Redesigning a nanobody against an ACT domain-containing protein

Target, an ACT domain-containing protein from Actinomycetota (possibly a single domain): MSGPRGEARITNIDGHDIDVPPANHMLVVHNDDQPGQIGFVGTVLGDAGVNINDMHVGRSDKGATMVLAIGSPVPPEVLDRLRAADGILSVYALTG

Starting nanobody, numbered sequentially: EVQLVESGGGLVQAGGSLRLSCVASGISIEDKKLAWYRQPPGNERDWVATITYIGTQEADSVKGRFTVSRDNAKNTLYLQMNSLEPEDTATYYCWDRNNKIWGQGTLVTVSS

Predicted structure:
Amino acid sequence: MSGPRGEARITNIDGHDIDVPPANHMLVVHNDDQPGQIGFVGTVLGDAGVNINDMHVGRSDKGATMVLAIGSPVPPEVLDRLRAADGILSVYALTG
Amino acid sequence: EVQLVESGGGLVQAGGSLRLSCVASGISIEDKKLAWYRQPPGNERDWVATITYIGTQEADSVKGRFTVSRDNAKNTLYLQMNSLEPEDTATYYCWDRNNKIWGQGTLVTVSS
């Protein structure tokens, strides 16, 4: 659904009500809502030189969803590193 | 005792297909976080694919070629490997993220 000024907005991701503006590069990270997951994701991206411009976190019965607006594409090997982590359920890279 | 036993490995030509199985005992695999890893000769174990209660993901290097699935009735995790390449040669391991248990592995050799 569009926002108040007609700007495109992402209003639902995997059944979570999230209201974020689209960005050129975004990550959607589903995790099991255990302690330290935000820190882990931030550290992996930071070590790869990827800036996080904005972050939104939603919770549900199934865990937590992080929607990150990022400054650059995430290299495939870094995406796989995130996906391999025990507390991470999925990672999707979106490009606008 | 929780055990994971892999099978289905063997010698296959490049371009071929193979399906690996991982039979679990001592636990139900339903809704568990399970993964496939592989260890090429002389190298570390690399993540290949994961299945969880929300779905599946595969490593970029195997995406579109490998598919992970499970059959809860048989308590078995599968890895369908298509379009195999010599670089896929490795010992493949089943990993239970919940219980931190590895299987003993099954060898896949892909010849050119």
């Amino acid at each position: 659904m569009s926002g108040p000024r007609g700007e495109a907005r992402i209003t639902n991701i995997d059944g979570h009500d999230i209201d974020v503006p689209p960005a050129n590069h975004m990550l959607v990270v589903h995790n099991d809502d255990q302690p330290g997951q935000i820190g882990f994701v931030g550290t992996v991206l930071g070590d790869a030189g990827v800036n996080i411009n904005d972050m939104h976190v939603g919770r549900s019965d199934k865990g937590a969803t992080m929607v990150l607006a990022i400054g650059s594409p995430v290299p495939p090997e870094v995406l796989d590193r995130l996906r391999a982590a025990d507390g991470i359920l999925s990672v999707y890279a979106l490009t606008g | 005792e929780v055990q994971l036993v892999e099978s289905g490995g063997g010698l296959v030509q490049a371009g071929g297909s193979l399906r690996l199985s991982c039979v679990a005992s001592g636990i139900s695999i339903e809704d568990k976080k399970l993964a496939w890893y592989r260890q090429p000769p002389g190298n570390e174990r690399d993540w290949v694919a994961t299945i969880t209660y929300i779905g599946t993901q595969e490593a970029d290097s195997v995406k579109g070629r490998f598919t992970v699935s499970r059959d809860n009735a048989k308590n078995t995790l599968y890895l369908q490997m298509n379009s195999l390449e010599p670089e896929d040669t490795a010992t493949y391991y089943c990993w239970d993220r919940n219980n931190k248990i590895w299987g003993q592995g099954t060898l896949v050799t892909v010849s050119s």

All structures and effects described here are computed predictions, and real binding may differ.

Q: The binder's Thr52 rests against Leu89, on a strand of the target. What does Thr52Asn do?

A: Predicted binding is about the same, so the starting design remains the running best. Asn52 keeps the contact and adds a hydrogen bond to Leu89's backbone. However, binder Lys100 loses its salt bridge with target Asp86, perhaps cancelling the gain.

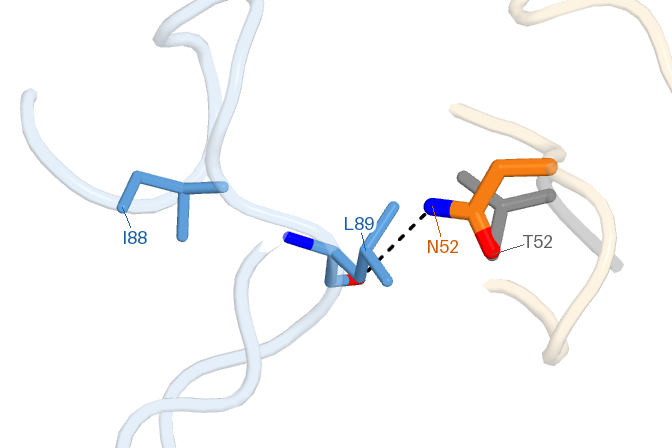
Thr52Asn, with the old side chain in gray, the new one in orange and target Ile88 and Leu89 in blue. These views use one predicted model apiece and draw its polar contacts as dashes; some don't hold up in repeat predictions, and the text doesn't count them.

Q: Binder Lys100 pairs with Asp86 in a target loop. How does Lys100Asn fare?

A: It is expected to hurt badly and is dropped. The nanobody can no longer be placed reliably, possibly because a short, neutral amide cannot replace the charge pairing.

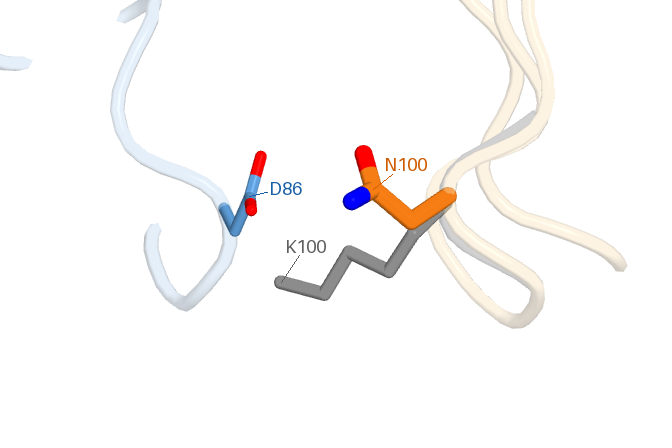
Lys100Asn, overlaid on the earlier pose beside target Asp86.

Q: Binder Tyr53 lies against target Lys62 and Leu89 and hydrogen-bonds to Lys62's backbone. What about Tyr53Phe?

A: The change is predicted to weaken binding greatly and is discarded. The binding position becomes uncertain. Phenylalanine lacks only the hydroxyl, suggesting that a hydrogen-bond donor matters here.

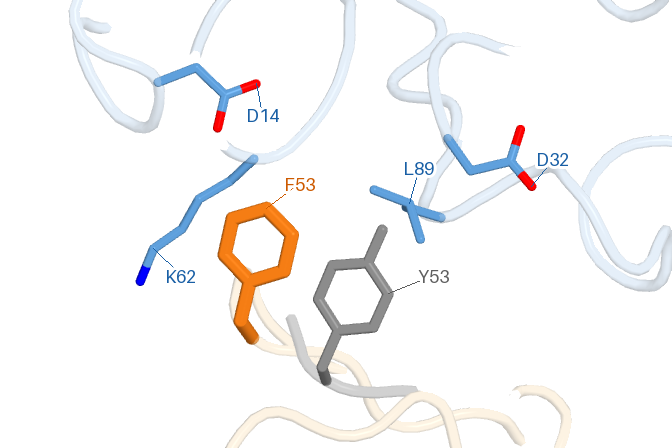
Tyr53Phe with target Asp14, Asp32, Lys62 and Leu89.

Q: Binder Lys33 forms a salt bridge with target Asp32 and touches Leu89. What follows from Lys33Leu?

A: This candidate is expected to be a far weaker binder and is set aside. No dependable arrangement emerges. A purely hydrophobic side chain may suit the nearby acidic residues poorly.

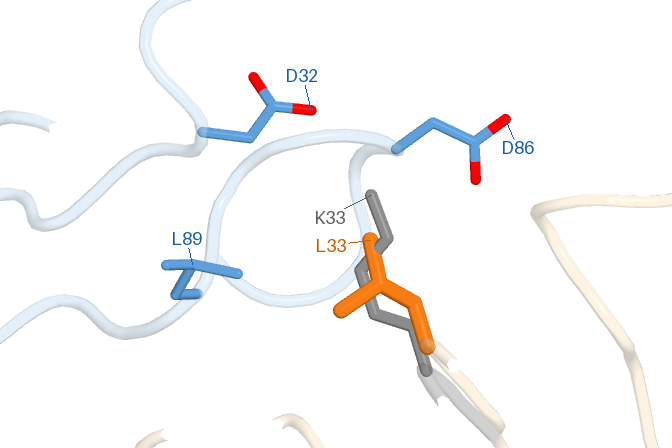
Lys33Leu with target Asp32, Asp86 and Leu89.

Q: Binder Thr50 only grazes Arg83, on a target helix. What does Thr50Asp bring?

A: It is predicted to diminish binding sharply, so threonine stays. Despite the prospect of pairing opposite charges, the complex is poorly defined. Partly burying a carboxylate may cost too much.

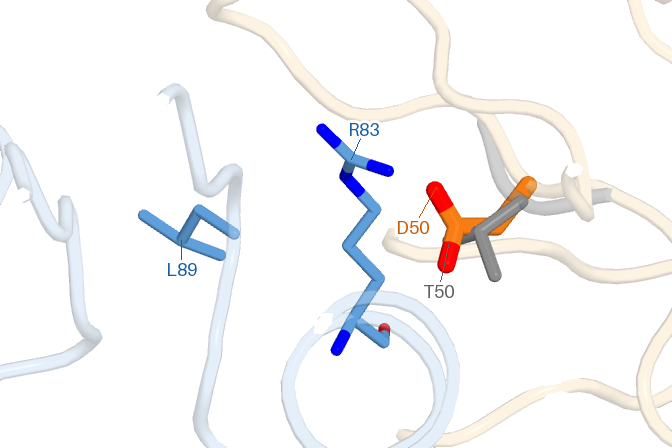
Thr50Asp with target Arg83 and Leu89.

Q: Binder Ala59 makes slight contact with target Asp80. How does Ala59Asn compare?

A: It is expected to hurt considerably and is not kept. There is no trustworthy placement, and alanine's slight contact does not explain the loss.

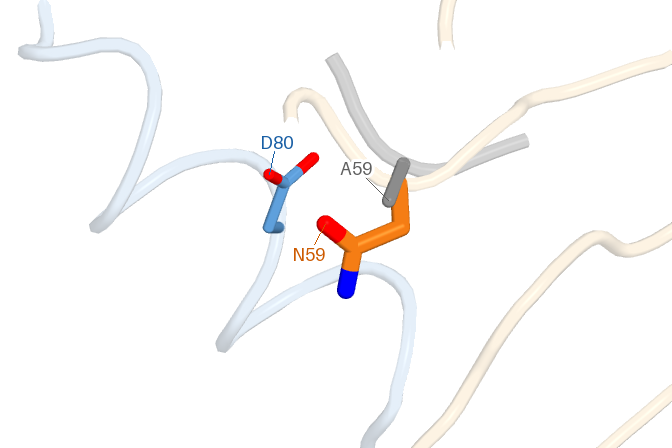
Ala59Asn beside target Asp80.

Q: Binder Gln57 sits against target Arg83 and Ser90, hydrogen-bonding to Arg83 and the backbone of Val91. What happens with Gln57Trp?

A: A much weaker binder is expected, so glutamine remains. The nanobody finds no clear position. The bulky indole probably cannot reproduce the slender amide's links to both helix and strand.

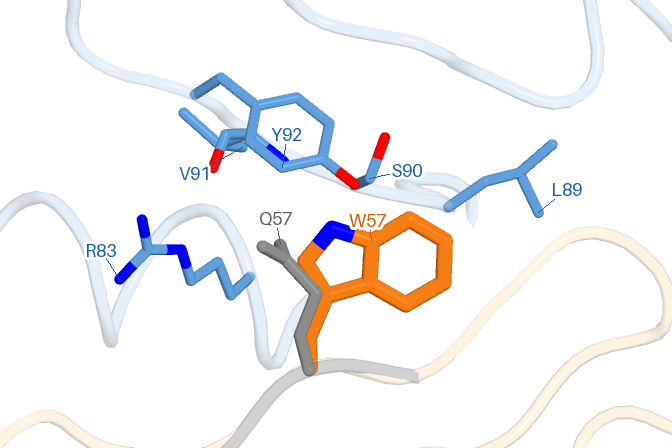
Gln57Trp, overlaid on the earlier pose with target Arg83, Leu89, Ser90, Val91 and Tyr92.

Q: Binder Trp95 brushes target Asp86. What is the effect of Trp95Asp?

A: The change is predicted to weaken binding severely and is rejected. The resulting geometry is uncertain, but repulsion from Asp86 or lost support for the binder's CDR3 loop could be responsible.

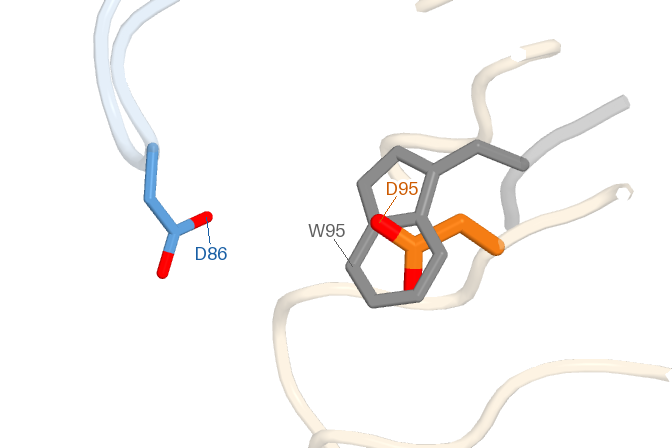
Trp95Asp beside target Asp86.

Q: Binder Tyr53 still contacts target Lys62 and Leu89. What does Tyr53Pro do?

A: It is expected to hurt greatly, and tyrosine stays. No convincing complex forms in the prediction. Proline has neither an aromatic ring nor a donor, and it may also distort the CDR2 loop.

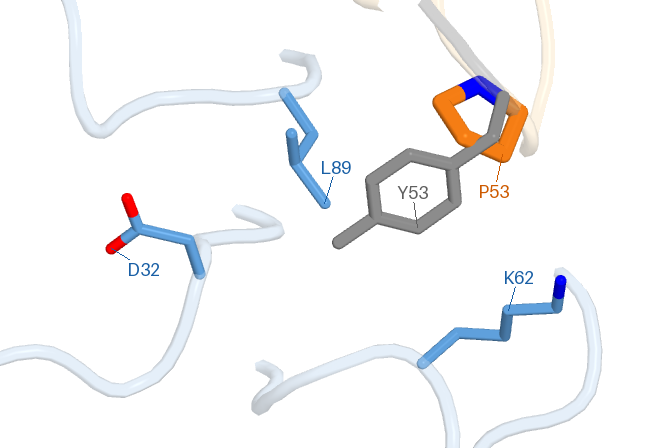
Tyr53Pro with target Asp32, Lys62 and Leu89.

Q: Binder Ala59 lies just within reach of target Asp80. What about Ala59Lys?

A: This is predicted to strengthen binding, and the candidate becomes the running best. Lys59 forms a salt bridge with Asp80, so its length and charge plausibly supply what asparagine could not. Nearby, binder Asp60 gains a salt bridge with target Arg83, although it loses its backbone hydrogen bond to Asp80 and sits close to that residue's like charge.

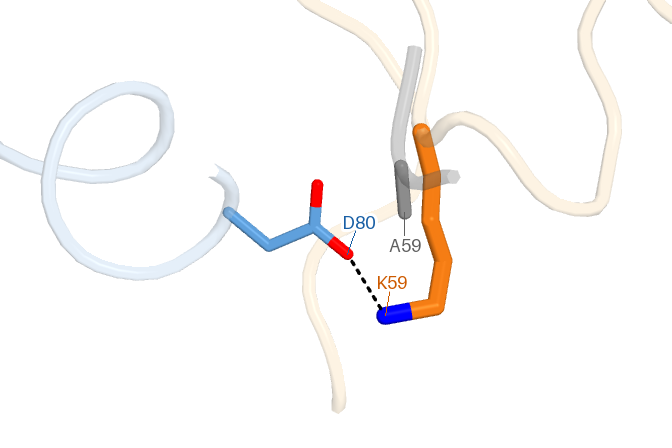
Ala59Lys beside target Asp80.

Q: Binder Ile54 nestles against target His30 and Leu89. How does Ile54Gln fare?

A: The candidate is expected to be a weaker binder and is dropped. Gln54 retains those contacts and adds a hydrogen bond to target Ser90, so the cause may lie elsewhere. Among several shifts, target Arg83 loses its salt bridge with binder Asp60 and its backbone hydrogen bond with binder Arg97.

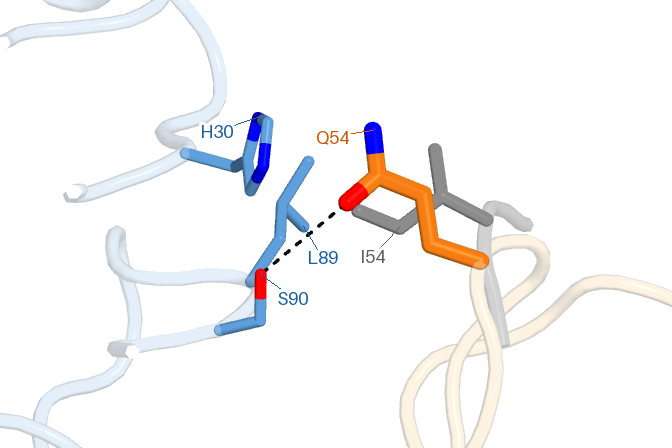
Ile54Gln with target His30, Leu89 and Ser90.

Q: In the running best, binder Lys33 pairs with target Asp32, touches Leu89 and hydrogen-bonds to Asp86's backbone. What does Lys33Asn do?

A: It is predicted to boost binding and is carried forward with Ala59Lys. The contacts do not readily explain why. Asn33 merely skims Leu89, while binder Lys59 loses its salt bridge and Tyr53 its hydrogen bond. One possible benefit is that binder Asp60 escapes the repulsion from target Asp80, regains its backbone hydrogen bond there and meets target Pro76.

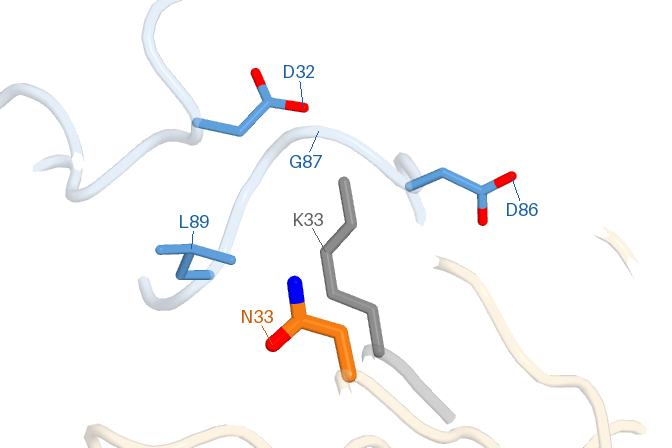
Lys33Asn with target Asp32, Asp86, Gly87 and Leu89.

Q: Binder Thr52 still leans on target Leu89. What does Thr52Asn do on top of Lys33Asn + Ala59Lys?

A: Here it is expected to help, and it joins the running best. Asn52 again hydrogen-bonds to Leu89's backbone. This time binder Lys100 keeps its salt bridge and Asn33 gains a hydrogen bond to the backbone of target Asp86, which may explain the different result.

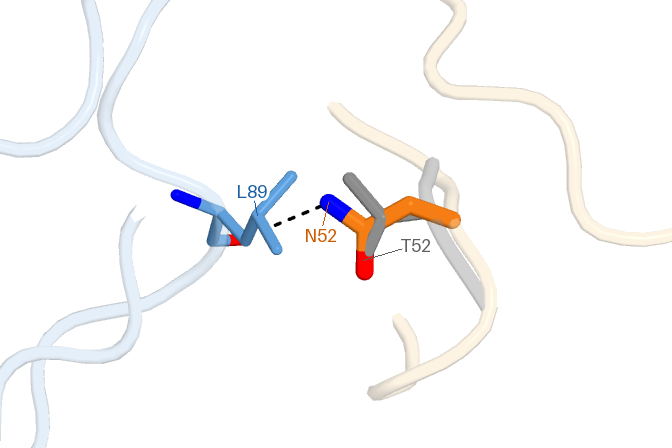
Thr52Asn beside target Leu89.

Q: Binder Tyr53 now shows its hydrogen bond to target Lys62's backbone again, and lies against Lys62 and Leu89. How does Tyr53Trp compare?

A: Predicted binding hardly moves, so tyrosine is retained. Tryptophan makes the same contacts. Unlike phenylalanine and proline, it combines an aromatic ring with a donor, apparently what this position needs.

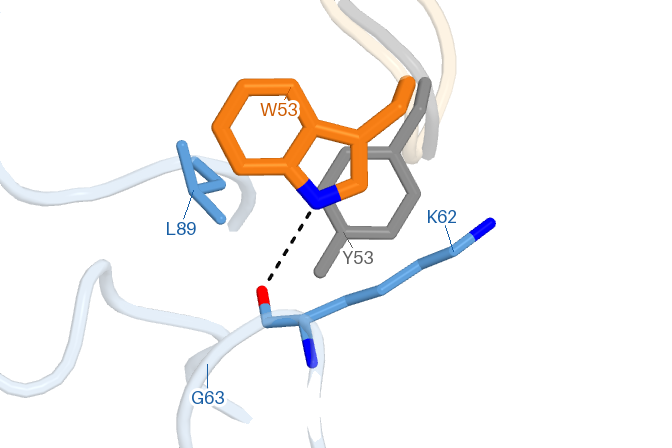
Tyr53Trp with target Lys62, Gly63 and Leu89.

Q: Binder Arg97 lies against target Asp86, forms a salt bridge with it and hydrogen-bonds to the backbones of Arg83, Ala84, Ala85 and Ile88. What follows from Arg97His?

A: It is predicted to diminish binding greatly and is discarded. His97 touches and hydrogen-bonds to Asp86, but the salt bridge and backbone network vanish. Binder Asn33 and Trp95 also lose their hydrogen bonds to Asp86. Histidine, shorter and mostly neutral, probably cannot span this loop's carbonyls.

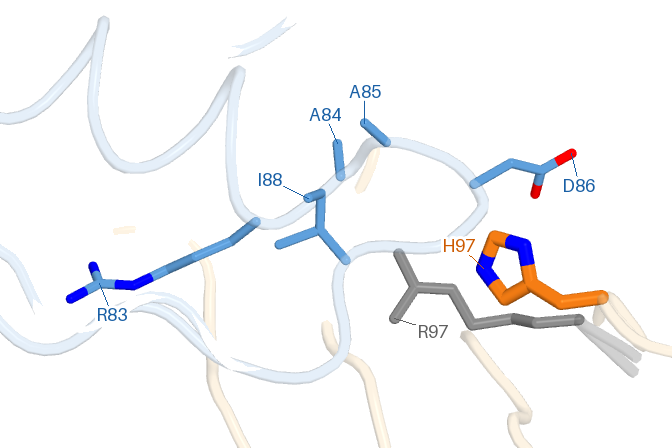
Arg97His with target Arg83, Ala84, Ala85, Asp86 and Ile88.

Q: Binder Ile54 still meets target His30 and Leu89. What does Ile54Gln do in the current running best?

A: Binding is expected to be roughly unchanged, and isoleucine stays. Gln54 touches the same residues, without the bond to target Ser90. Its effect seems to depend on context, though neither setting favors it.

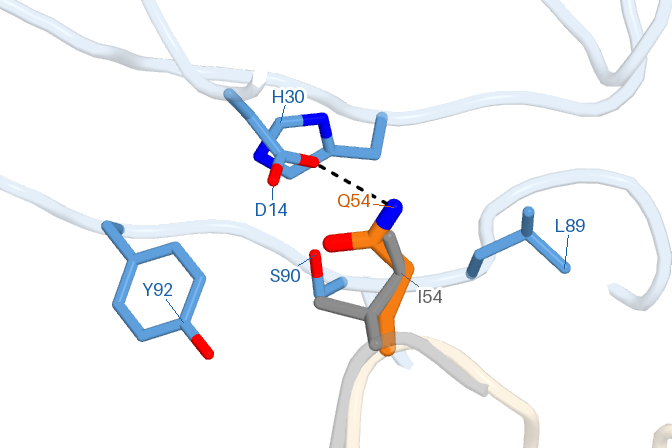
Ile54Gln with target Asp14, His30, Leu89, Ser90 and Tyr92.

Q: Binder Glu58 scarcely reaches target Asp80. What about Glu58Phe?

A: Little difference in binding is predicted, so the change is not adopted. Phe58 only grazes target Asp80 and Arg83, probably too lightly to matter.

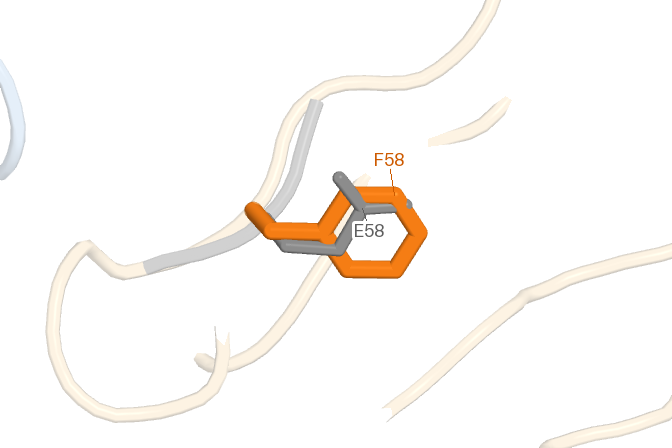
Glu58Phe, with no target residue near enough to draw.

The best design overall is Lys33Asn + Thr52Asn + Ala59Lys. It is expected to be a far stronger binder than the starting nanobody, although confidence in its modelled interface is moderate.

Final sequence: EVQLVESGGGLVQAGGSLRLSCVASGISIEDKNLAWYRQPPGNERDWVATINYIGTQEKDSVKGRFTVSRDNAKNTLYLQMNSLEPEDTATYYCWDRNNKIWGQGTLVTVSS

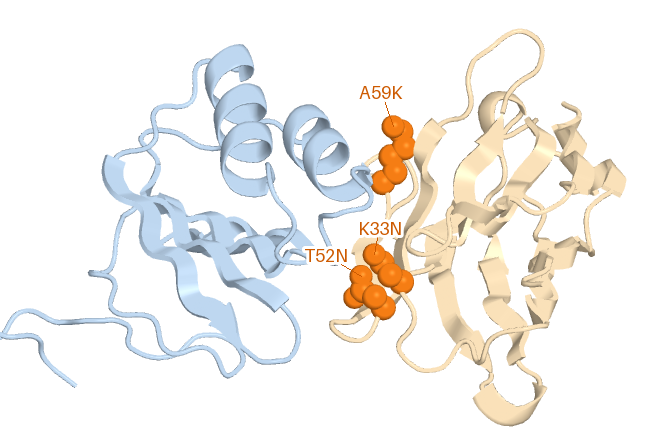
The final complex, with the target in pale blue, the binder in pale orange and the changed side chains as orange spheres.

The predictions favor a binder that surrounds the target's Asp86 loop with positive charge and hydrogen-bond donors. Binder Arg97 reaches the loop's backbone, supported by Lys100, Trp95 and a small polar Asn33. Around target Leu89, they favor asparagine at binder position 52 (given the other retained changes), an aromatic donor at 53, isoleucine at 54 and a slim glutamine at 57. Along the target's helical Asp80, Arg83 and Ala84, binder Trp47 supplies packing, Tyr37 and Asp60 add hydrogen bonds, and lysine is preferred at 59 even without a lasting salt bridge.

In the binder, the predictions argue against aspartate at 50 or 95, leucine at 33, asparagine at 59, tryptophan at 57, removing the donor at 53, and replacing the long basic side chains at 97 and 100 with shorter ones.